Target, a MAM domain-containing protein from Onchocercidae (possibly a single domain of it): MEEEKYEERRATLSFSYWRSNNISKLDVCIAQQNAFICTYTAPDIVGNELRWIKQKITLSNNLLTPFKIVFRARNIHTPSDIVAVDEIEYSNYPPKAFSSSVCFI

Starting binder, a 116-residue nanobody (VHH): QVQLQESGGGLVQPGGSLRLSCAASGDISKFPALGWYRQSPGKQRELVATILGKDHAVHVYSVKGRFTISRENAKNAWYLQMNSLKPEDTGVYYCHALTSGKRDSWGQGTQVTVSS

Folding the sequences together gives this model.
Amino acid sequence: MEEEKYEERRATLSFSYWRSNNISKLDVCIAQQNAFICTYTAPDIVGNELRWIKQKITLSNNLLTPFKIVFRARNIHTPSDIVAVDEIEYSNYPPKAFSSSVCFI
Amino acid sequence: QVQLQESGGGLVQPGGSLRLSCAASGDISKFPALGWYRQSPGKQRELVATILGKDHAVHVYSVKGRFTISRENAKNAWYLQMNSLKPEDTGVYYCHALTSGKRDSWGQGTQVTVSS
Repeated sequence: MEEEKYEERRATLSFSYWRSNNISKLDVCIAQQNAFICTYTAPDIVGNELRWIKQKITLSNNLLTPFKIVFRARNIHTPSDIVAVDEIEYSNYPPKAFSSSVCFI
Repeated sequence: QVQLQESGGGLVQPGGSLRLSCAASGDISKFPALGWYRQSPGKQRELVATILGKDHAVHVYSVKGRFTISRENAKNAWYLQMNSLKPEDTGVYYCHALTSGKRDSWGQGTQVTVSS
């Protein structure tokens, strides 16, 4: 019971992403107290189908200290190297939806 | 190779509107990305707006709420509606497509000038 309530206070980050290829990479990172730690990297695309993927991750960092969530695109060299992120929602407890558009090309 | 041709550029006063069109020589319905880029004087070419996949439009922050990208598969065309134009929007606007073979296609550009 207490662990369930404790886990319900964990922050979650929901977002949609779209990538044009496996050369470009998408990381989700936390910048906090001079630390920069990437906790998620989008997996390689399987097959040739390019689509928007909805992803939800749990933030396990200390959330009582100010922090920034950073969506980082790597290996963007040409206009064909596209990484886009959208529908970003942050929820601490209970879930609240905030939508925004972020595009790194 | 798909060929792209822009139209609809011109001279307009601040606060005015223009609609850019990109006509493609072939079927665009399965292109992974359709976009508009611009190059302002003294700057590198930059993204303005793109449709990723079937109908997911993304606009850069500086144009959000003023510009709208749209597509018309039946005409092999996509558009950029530009409202509330500012002098900072001046530049050459290029349409772009990532084709089904994941190759870039670019138009030759159309000039947009926002000036009093």

The site on the target combines strand residues, including W18, A84 and D86, with loop residues, including I45, N48, L50, W52, P79, S80, I82 and E87. At the start, the binder's CDR1 rests P32 against target W18 and L50. CDR2 gathers L52, H56 and V58 around target W52, while CDR3 reaches target S80 through L98 and D104, and target L50 through K102. Framework W106 meets target P79.

Numbering is sequential along each chain rather than by an antibody scheme, and mutations always refer to the binder. All structures and binding effects here are model predictions, and experiments might show otherwise.

## Candidate 1: G53F

G53F, in CDR2, comes out behind the starting design in the prediction. The glycine only grazes target W18, and the phenylalanine hydrogen-bonds to it through the backbone. New contacts appear in CDR3, but binder L52 and H56 lose their hydrogen bonds to target W52, and V58 loses touch with it. A bulky residue here seems to unsettle the rest of CDR2.

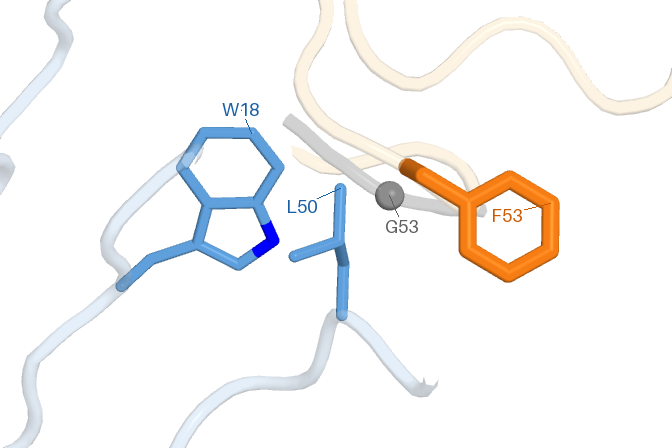
G53F near target W18 and L50, with the old side chain in gray, the new one in orange and target residues in blue. Throughout, dashed lines are the polar contacts of just the one model drawn; some don't hold up in repeat predictions, and the text doesn't count them.

## Candidate 2: L98H

With L98H in CDR3, the binder comes out ahead in the prediction. Leucine merely leans on target S80, whereas histidine hydrogen-bonds to its backbone, a plausible advantage beside an exposed polar loop. The pose shifts, bringing binder A33 onto target W18 and framework Y37 and R45 onto target S80 and P79, respectively. Binder P32 leaves target W18, and H56 and V58 loosen their hold on target W52. This candidate becomes the current lead.

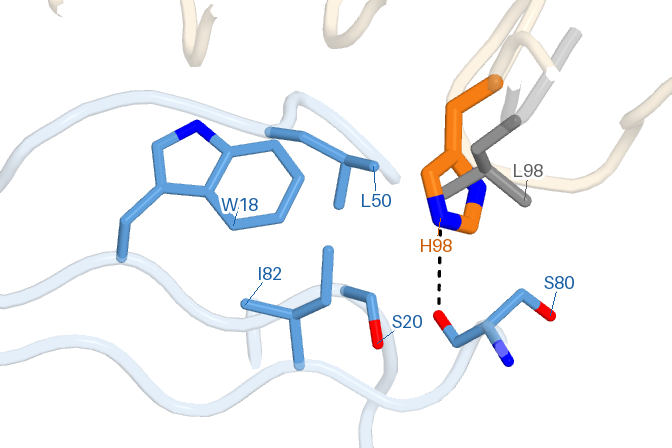
L98H with target W18, S20, L50, S80 and I82.

## Candidate 3: P32A and H56R

P32A and H56R together come out level with the current lead. Alanine keeps the proline's contact with target L50. Arginine stays against target W52 and replaces the histidine's hydrogen bond to target D86 with salt bridges to D86 and E87. The charges match, but exposed salt bridges often repay little beyond the cost of displacing water. The pair is not adopted.

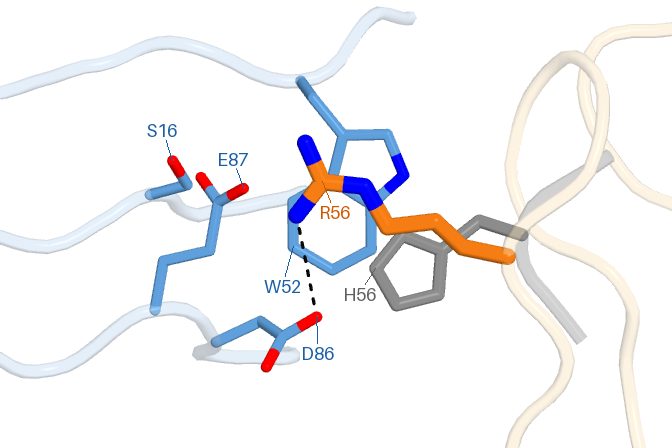
H56R with target S16, W52, D86 and E87.

## Candidate 4: L52I

L52I, in CDR2, falls far behind in the prediction. Leucine lies against target W18, W52 and I82, and its backbone hydrogen-bonds to target W52. Isoleucine retains the tryptophan contacts but loses I82 and the hydrogen bond, and binder W106 leaves target P79. Since the residues are isomers, shape is the likely cause: branching next to the backbone appears to suit this hydrophobic patch poorly.

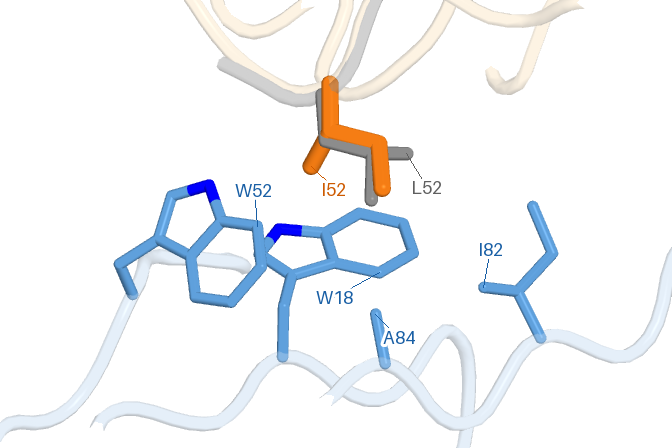
L52I with target W18, W52, I82 and A84.

## Candidate 5: L52W and D104E

The combination of L52W and D104E comes out far behind. No reliable binding pose emerges, so the new contacts are unknown. An indole may be too large for the leucine's place among target W18, W52 and I82, while binder D104 only skims target S80. That makes L52W the likelier cause, although the mutations are not separated here.

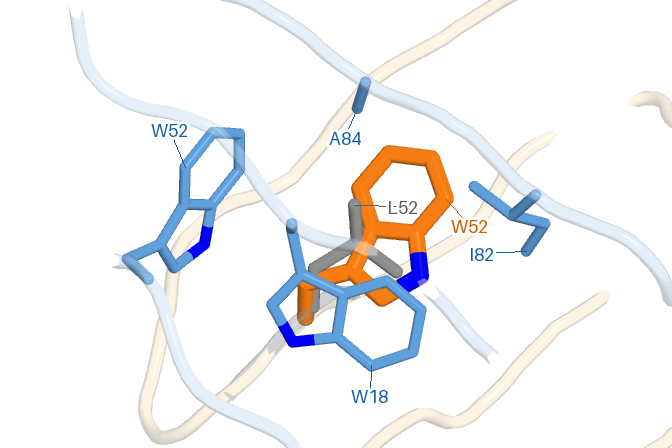
L52W laid onto the earlier design's pose, with target W18, W52, I82 and A84.

## Candidate 6: P32V

P32V, in CDR1, also lands far behind the current lead. Proline sits against target L50, but with valine the model cannot place the binder with confidence. Alanine is tolerated in candidate 3, so the proline ring seems dispensable, and valine's branched shape may be the problem.

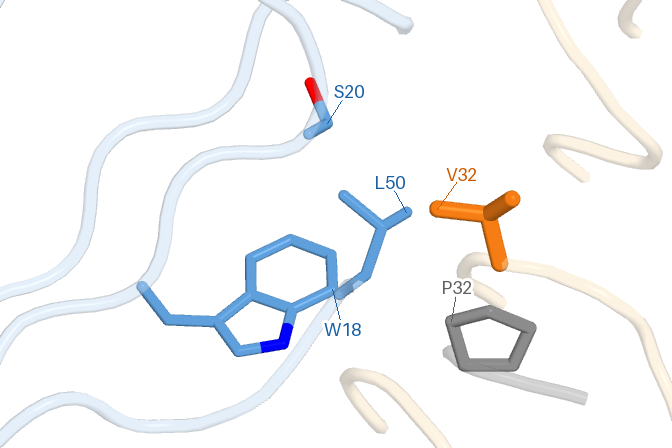
P32V with target W18, S20 and L50.

## Candidate 7: H98A

The prediction puts H98A far behind. Alanine still touches target S80 but cannot make the histidine's hydrogen bond to its backbone. The pose shifts, and although binder T99 and D104 now hydrogen-bond to target S80, binder A33 leaves target W18 and Y37 leaves target P79 and S80. The histidine appears to help set the whole binder's orientation.

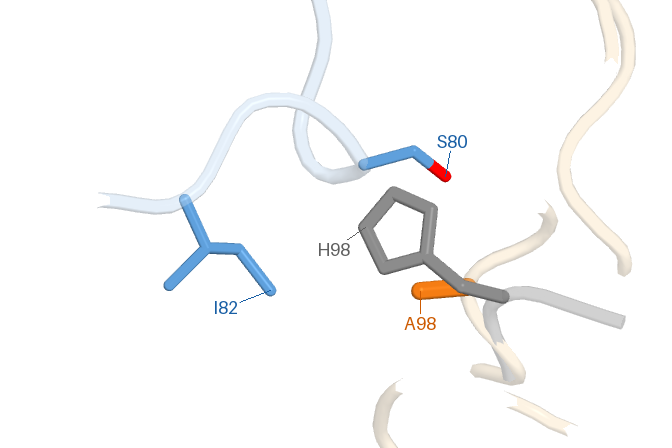
H98A with target S80 and I82, the old binder laid onto the new pose.

## Candidate 8: P32A, H56R and V58F

P32A, H56R and V58F come out ahead in the prediction. As in candidate 3, alanine meets target L50 and arginine pairs with target D86 and E87. The difference is V58F: valine has no steady contact in the current lead, while phenylalanine reaches target W52. Because the other mutations are neutral as a pair, the gain points to this aromatic contact, at least in their company. All three are carried forward.

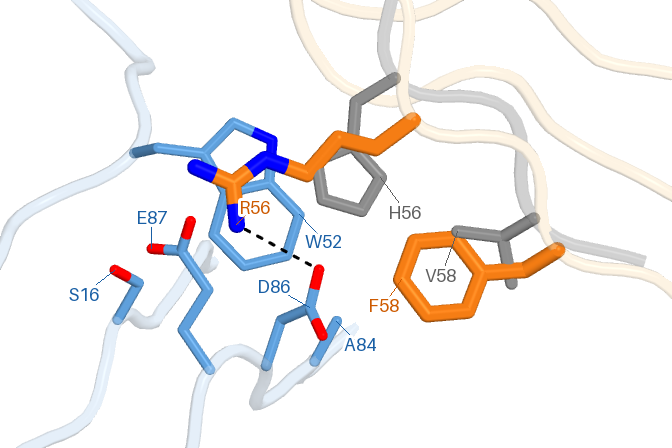
H56R and V58F with target S16, W52, A84, D86 and E87.

## Candidate 9: G53A, F58I and D104S

G53A, F58I and D104S leave the binder far behind the current lead. Alanine, like glycine, only brushes target W18 and W52. Isoleucine still meets target W52, though without an aromatic face, and serine gives up the aspartate's faint contact with target S80. Binder H98 also loses target L50. These modest changes do not clearly explain so large a drop.

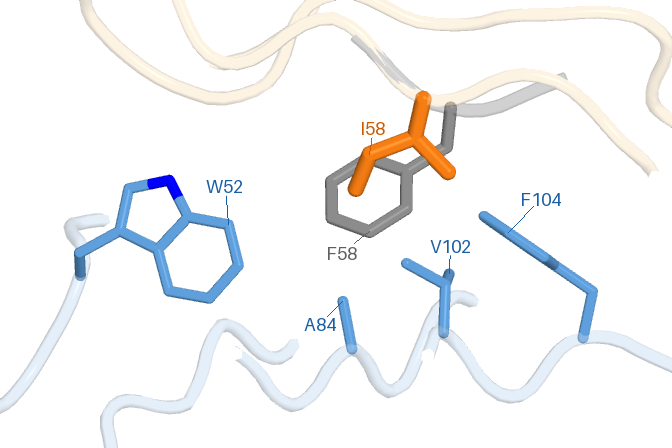
F58I with target W52, A84, V102 and F104.

## Candidate 10: K102R

K102R, in CDR3, comes out behind in the prediction. Lysine only skirts the target's I45 to L50 loop, whereas arginine hydrogen-bonds to the backbone of I45 and G47 and lies along I45, N48 and L50. Elsewhere, however, binder R45 loses target P79 and binder H96 loses target S80. The local gain may pull the binder away from the other side of the site.

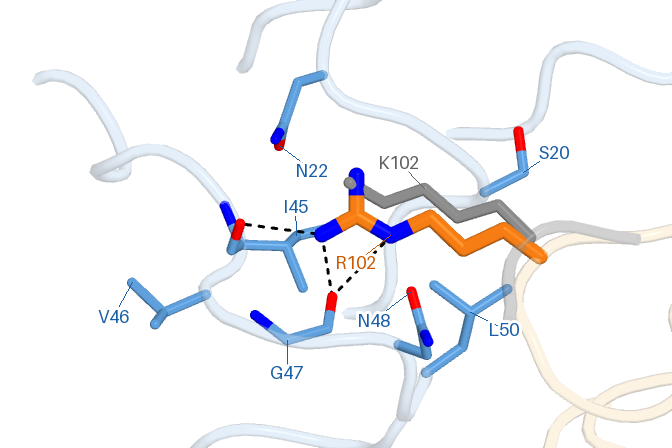
K102R with target S20, N22, I45, V46, G47, N48 and L50.

## Candidate 11: R56F and F58W

Paired in CDR2, R56F and F58W come out far behind. Phenylalanine at 56 touches target W52 and D86 but gives up the salt bridges, putting a nonpolar ring beside a carboxylate. Tryptophan at 58 fails to keep a steady contact with target W52 despite its larger ring. Either change could account for the drop.

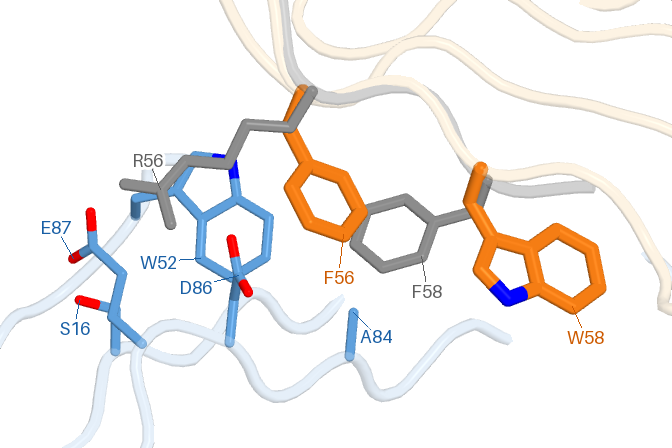
R56F and F58W with target S16, W52, A84, D86 and E87.

## Candidate 12: D104S

D104S alone comes out about even with the current lead and is not kept. Aspartate scarcely reaches target S80, and serine has no lasting contact, so little is lost. This suggests that the drop in candidate 9 comes from G53A, F58I or both.

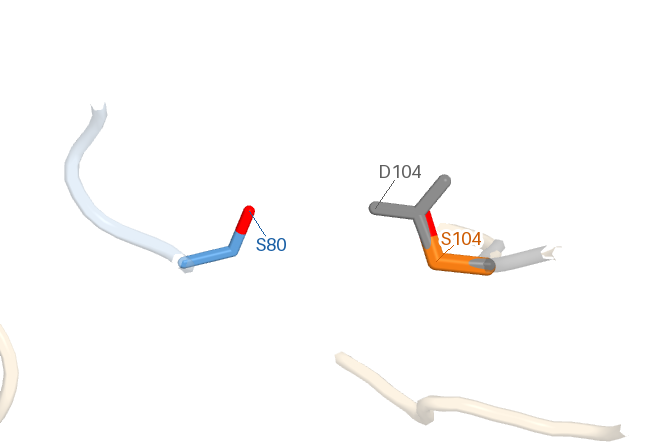
D104S with target S80.

## Candidate 13: A32V and H96T

A32V with H96T finishes far behind in the prediction. Valine adds target W18 to the alanine's contact with L50, while threonine in CDR3 loses the histidine's contact with target S80. The pose shifts, and binder A33, Y37 and R45 come away from target W18, S80 and P79, respectively. The result echoes the poor showing of valine in candidate 6, but H96T may contribute.

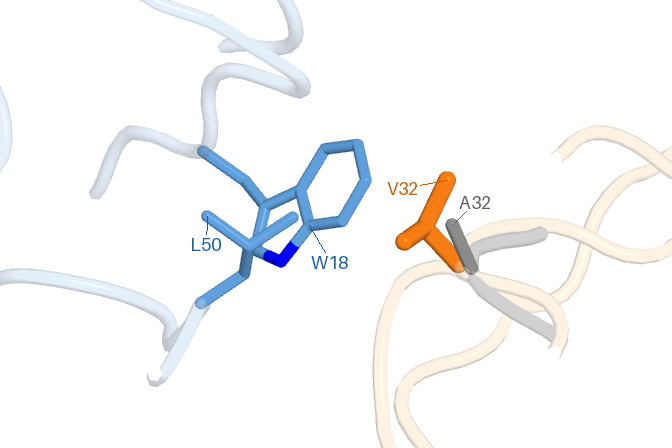
A32V with target W18 and L50, the old binder laid onto the new pose.

## Candidate 14: G101R and D104E

G101R and D104E, both in CDR3, come out ahead in the prediction. Glycine offers only a backbone hydrogen bond to target N48. Arginine keeps it, lays its long side chain along target I45, N48 and L50, and hydrogen-bonds to the backbone of G47. Glutamate, longer than aspartate, turns a marginal contact with target S80 into a hydrogen bond. Binder H98 trades target W18 and L50 for closer contact with S80. Either mutation may supply the gain, and both enter the current lead.

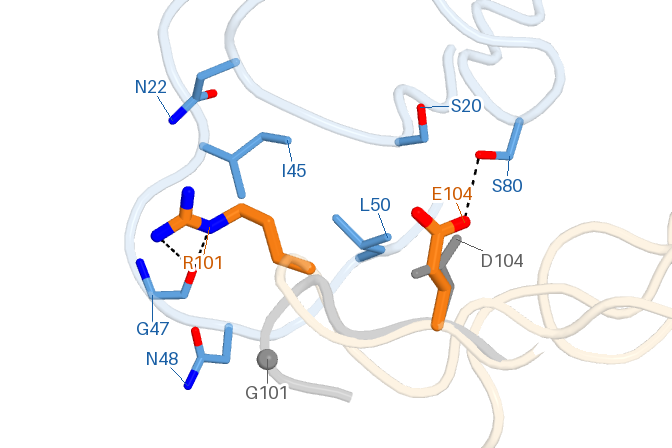
G101R and D104E with target S20, N22, I45, G47, N48, L50 and S80, the old binder laid onto the new pose.

## Candidate 15: R56H

Restoring histidine with R56H comes out level in the prediction. The salt bridges to target D86 and E87 give way to a hydrogen bond to D86, the contact with target W52 persists, and binder F58 gains target A84. A polar partner for D86 seems sufficient, with or without a full charge. The current lead keeps its arginine.

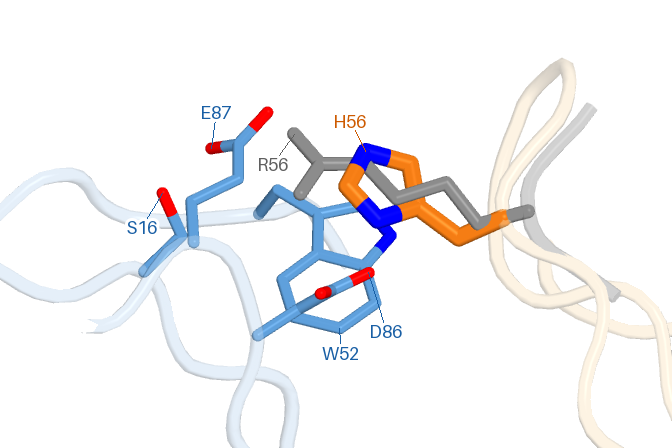
R56H with target S16, W52, D86 and E87.

## Candidate 16: A32G and L52G

A32G and L52G put the binder far behind, with no dependable pose. They remove the side chains that meet target L50 and the patch of target W18, W52 and I82, and glycine may also loosen both loops. Losing the leucine is probably the greater cost, though this pair cannot establish that.

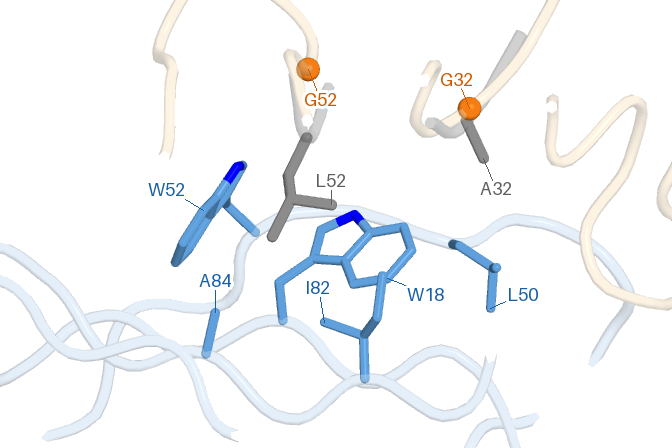
L52G and A32G laid onto the earlier design's pose, with target W18, L50, W52, I82 and A84.

## Candidate 17: G53F and R101S

G53F with R101S comes out behind the current lead. Phenylalanine now rests on target R51 and W52, where glycine makes only glancing contact with W18 and W52. Serine preserves hydrogen bonds to target G47 and N48 and still touches L50, but no longer reaches I45. G53F is unfavorable alone in candidate 1, so the drop cannot be assigned to losing the arginine.

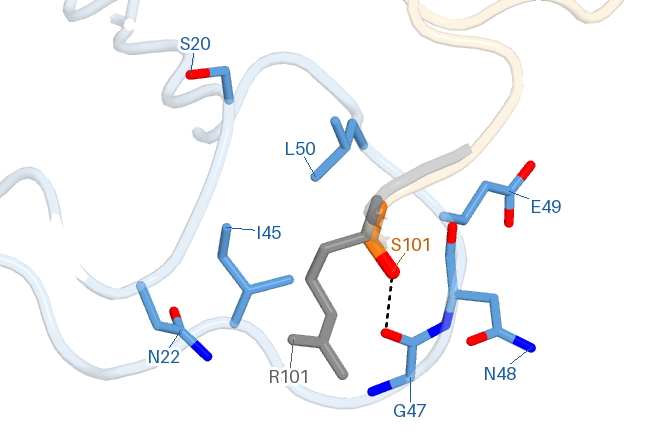
R101S with target S20, N22, I45, G47, N48, E49 and L50.

## Candidate 18: G53R

In the prediction, G53R comes out behind. Arginine goes beyond the glycine's light contacts, forming a salt bridge with target E49 and a backbone hydrogen bond to target W52. Binder L52, however, loses its own backbone bond to that tryptophan, as in candidate 1. Glycine may permit a CDR2 conformation that residues with side chains adopt less easily.

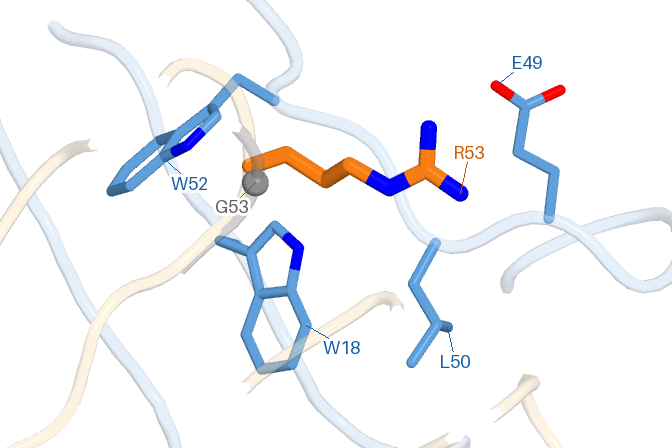
G53R with target W18, E49, L50 and W52.

## Candidate 19: L52Y and R56I

L52Y and R56I come out far behind, and the model finds no convincing placement. Tyrosine brings a bulky ring to the leucine's spot among target W18, W52 and I82, while isoleucine cannot pair with target D86 or E87. Both changes are plausible causes.

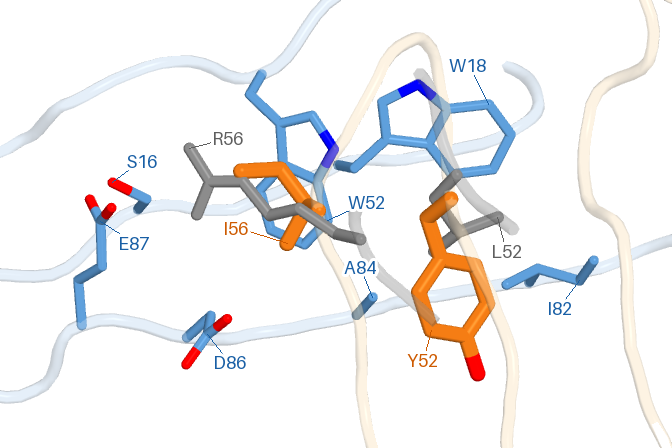
L52Y and R56I laid onto the earlier design's pose, with target S16, W18, W52, I82, A84, D86 and E87.

## Final design and target preferences

The best design is candidate 14, which carries P32A, H56R, V58F, L98H, G101R and D104E. It comes out far ahead of the start in the prediction, with a confidently modelled interface.

Final sequence: QVQLQESGGGLVQPGGSLRLSCAASGDISKFAALGWYRQSPGKQRELVATILGKDRAFHVYSVKGRFTISRENAKNAWYLQMNSLKPEDTGVYYCHAHTSRKRESWGQGTQVTVSS

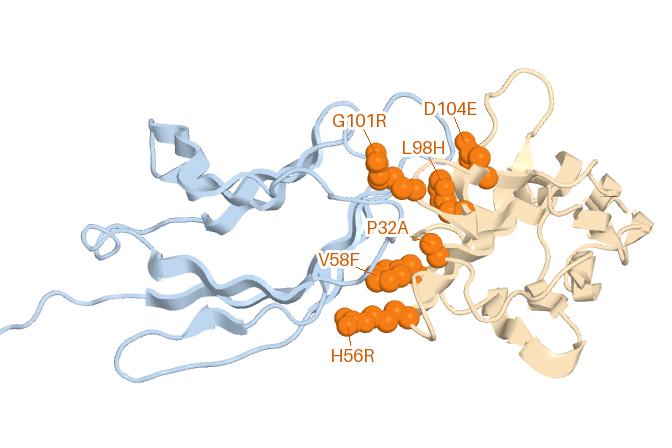
The final complex, with the target in pale blue, the binder in pale orange and side chains that differ from the start as orange spheres.

Around target W18, W52 and I82, the predictions favor leucine at binder position 52, with its backbone hydrogen bond intact and glycine beside it at 53. Phenylalanine at 58 suits target W52, and either arginine or histidine at 56 suits the acidic edge at target D86. Against target L50, position 32 accepts alanine or proline.

At target P79 and S80, they favor histidine at 98 bonding to the target backbone, supported by binder Y37, R45 and H96. Arginine at 101, lying along the target's I45 to L50 loop, and glutamate at 104, reaching target S80, are favored as a pair.

The predictions argue against valine at 32, any tested replacement at 52 or 53, alanine at 98 and arginine at 102. Nonpolar residues at 56, and isoleucine or tryptophan at 58, are also suspect, though tested only in combinations. Above all, they disfavor new contacts that come at the expense of the binder's hold on target W52 or on the P79 and S80 loop.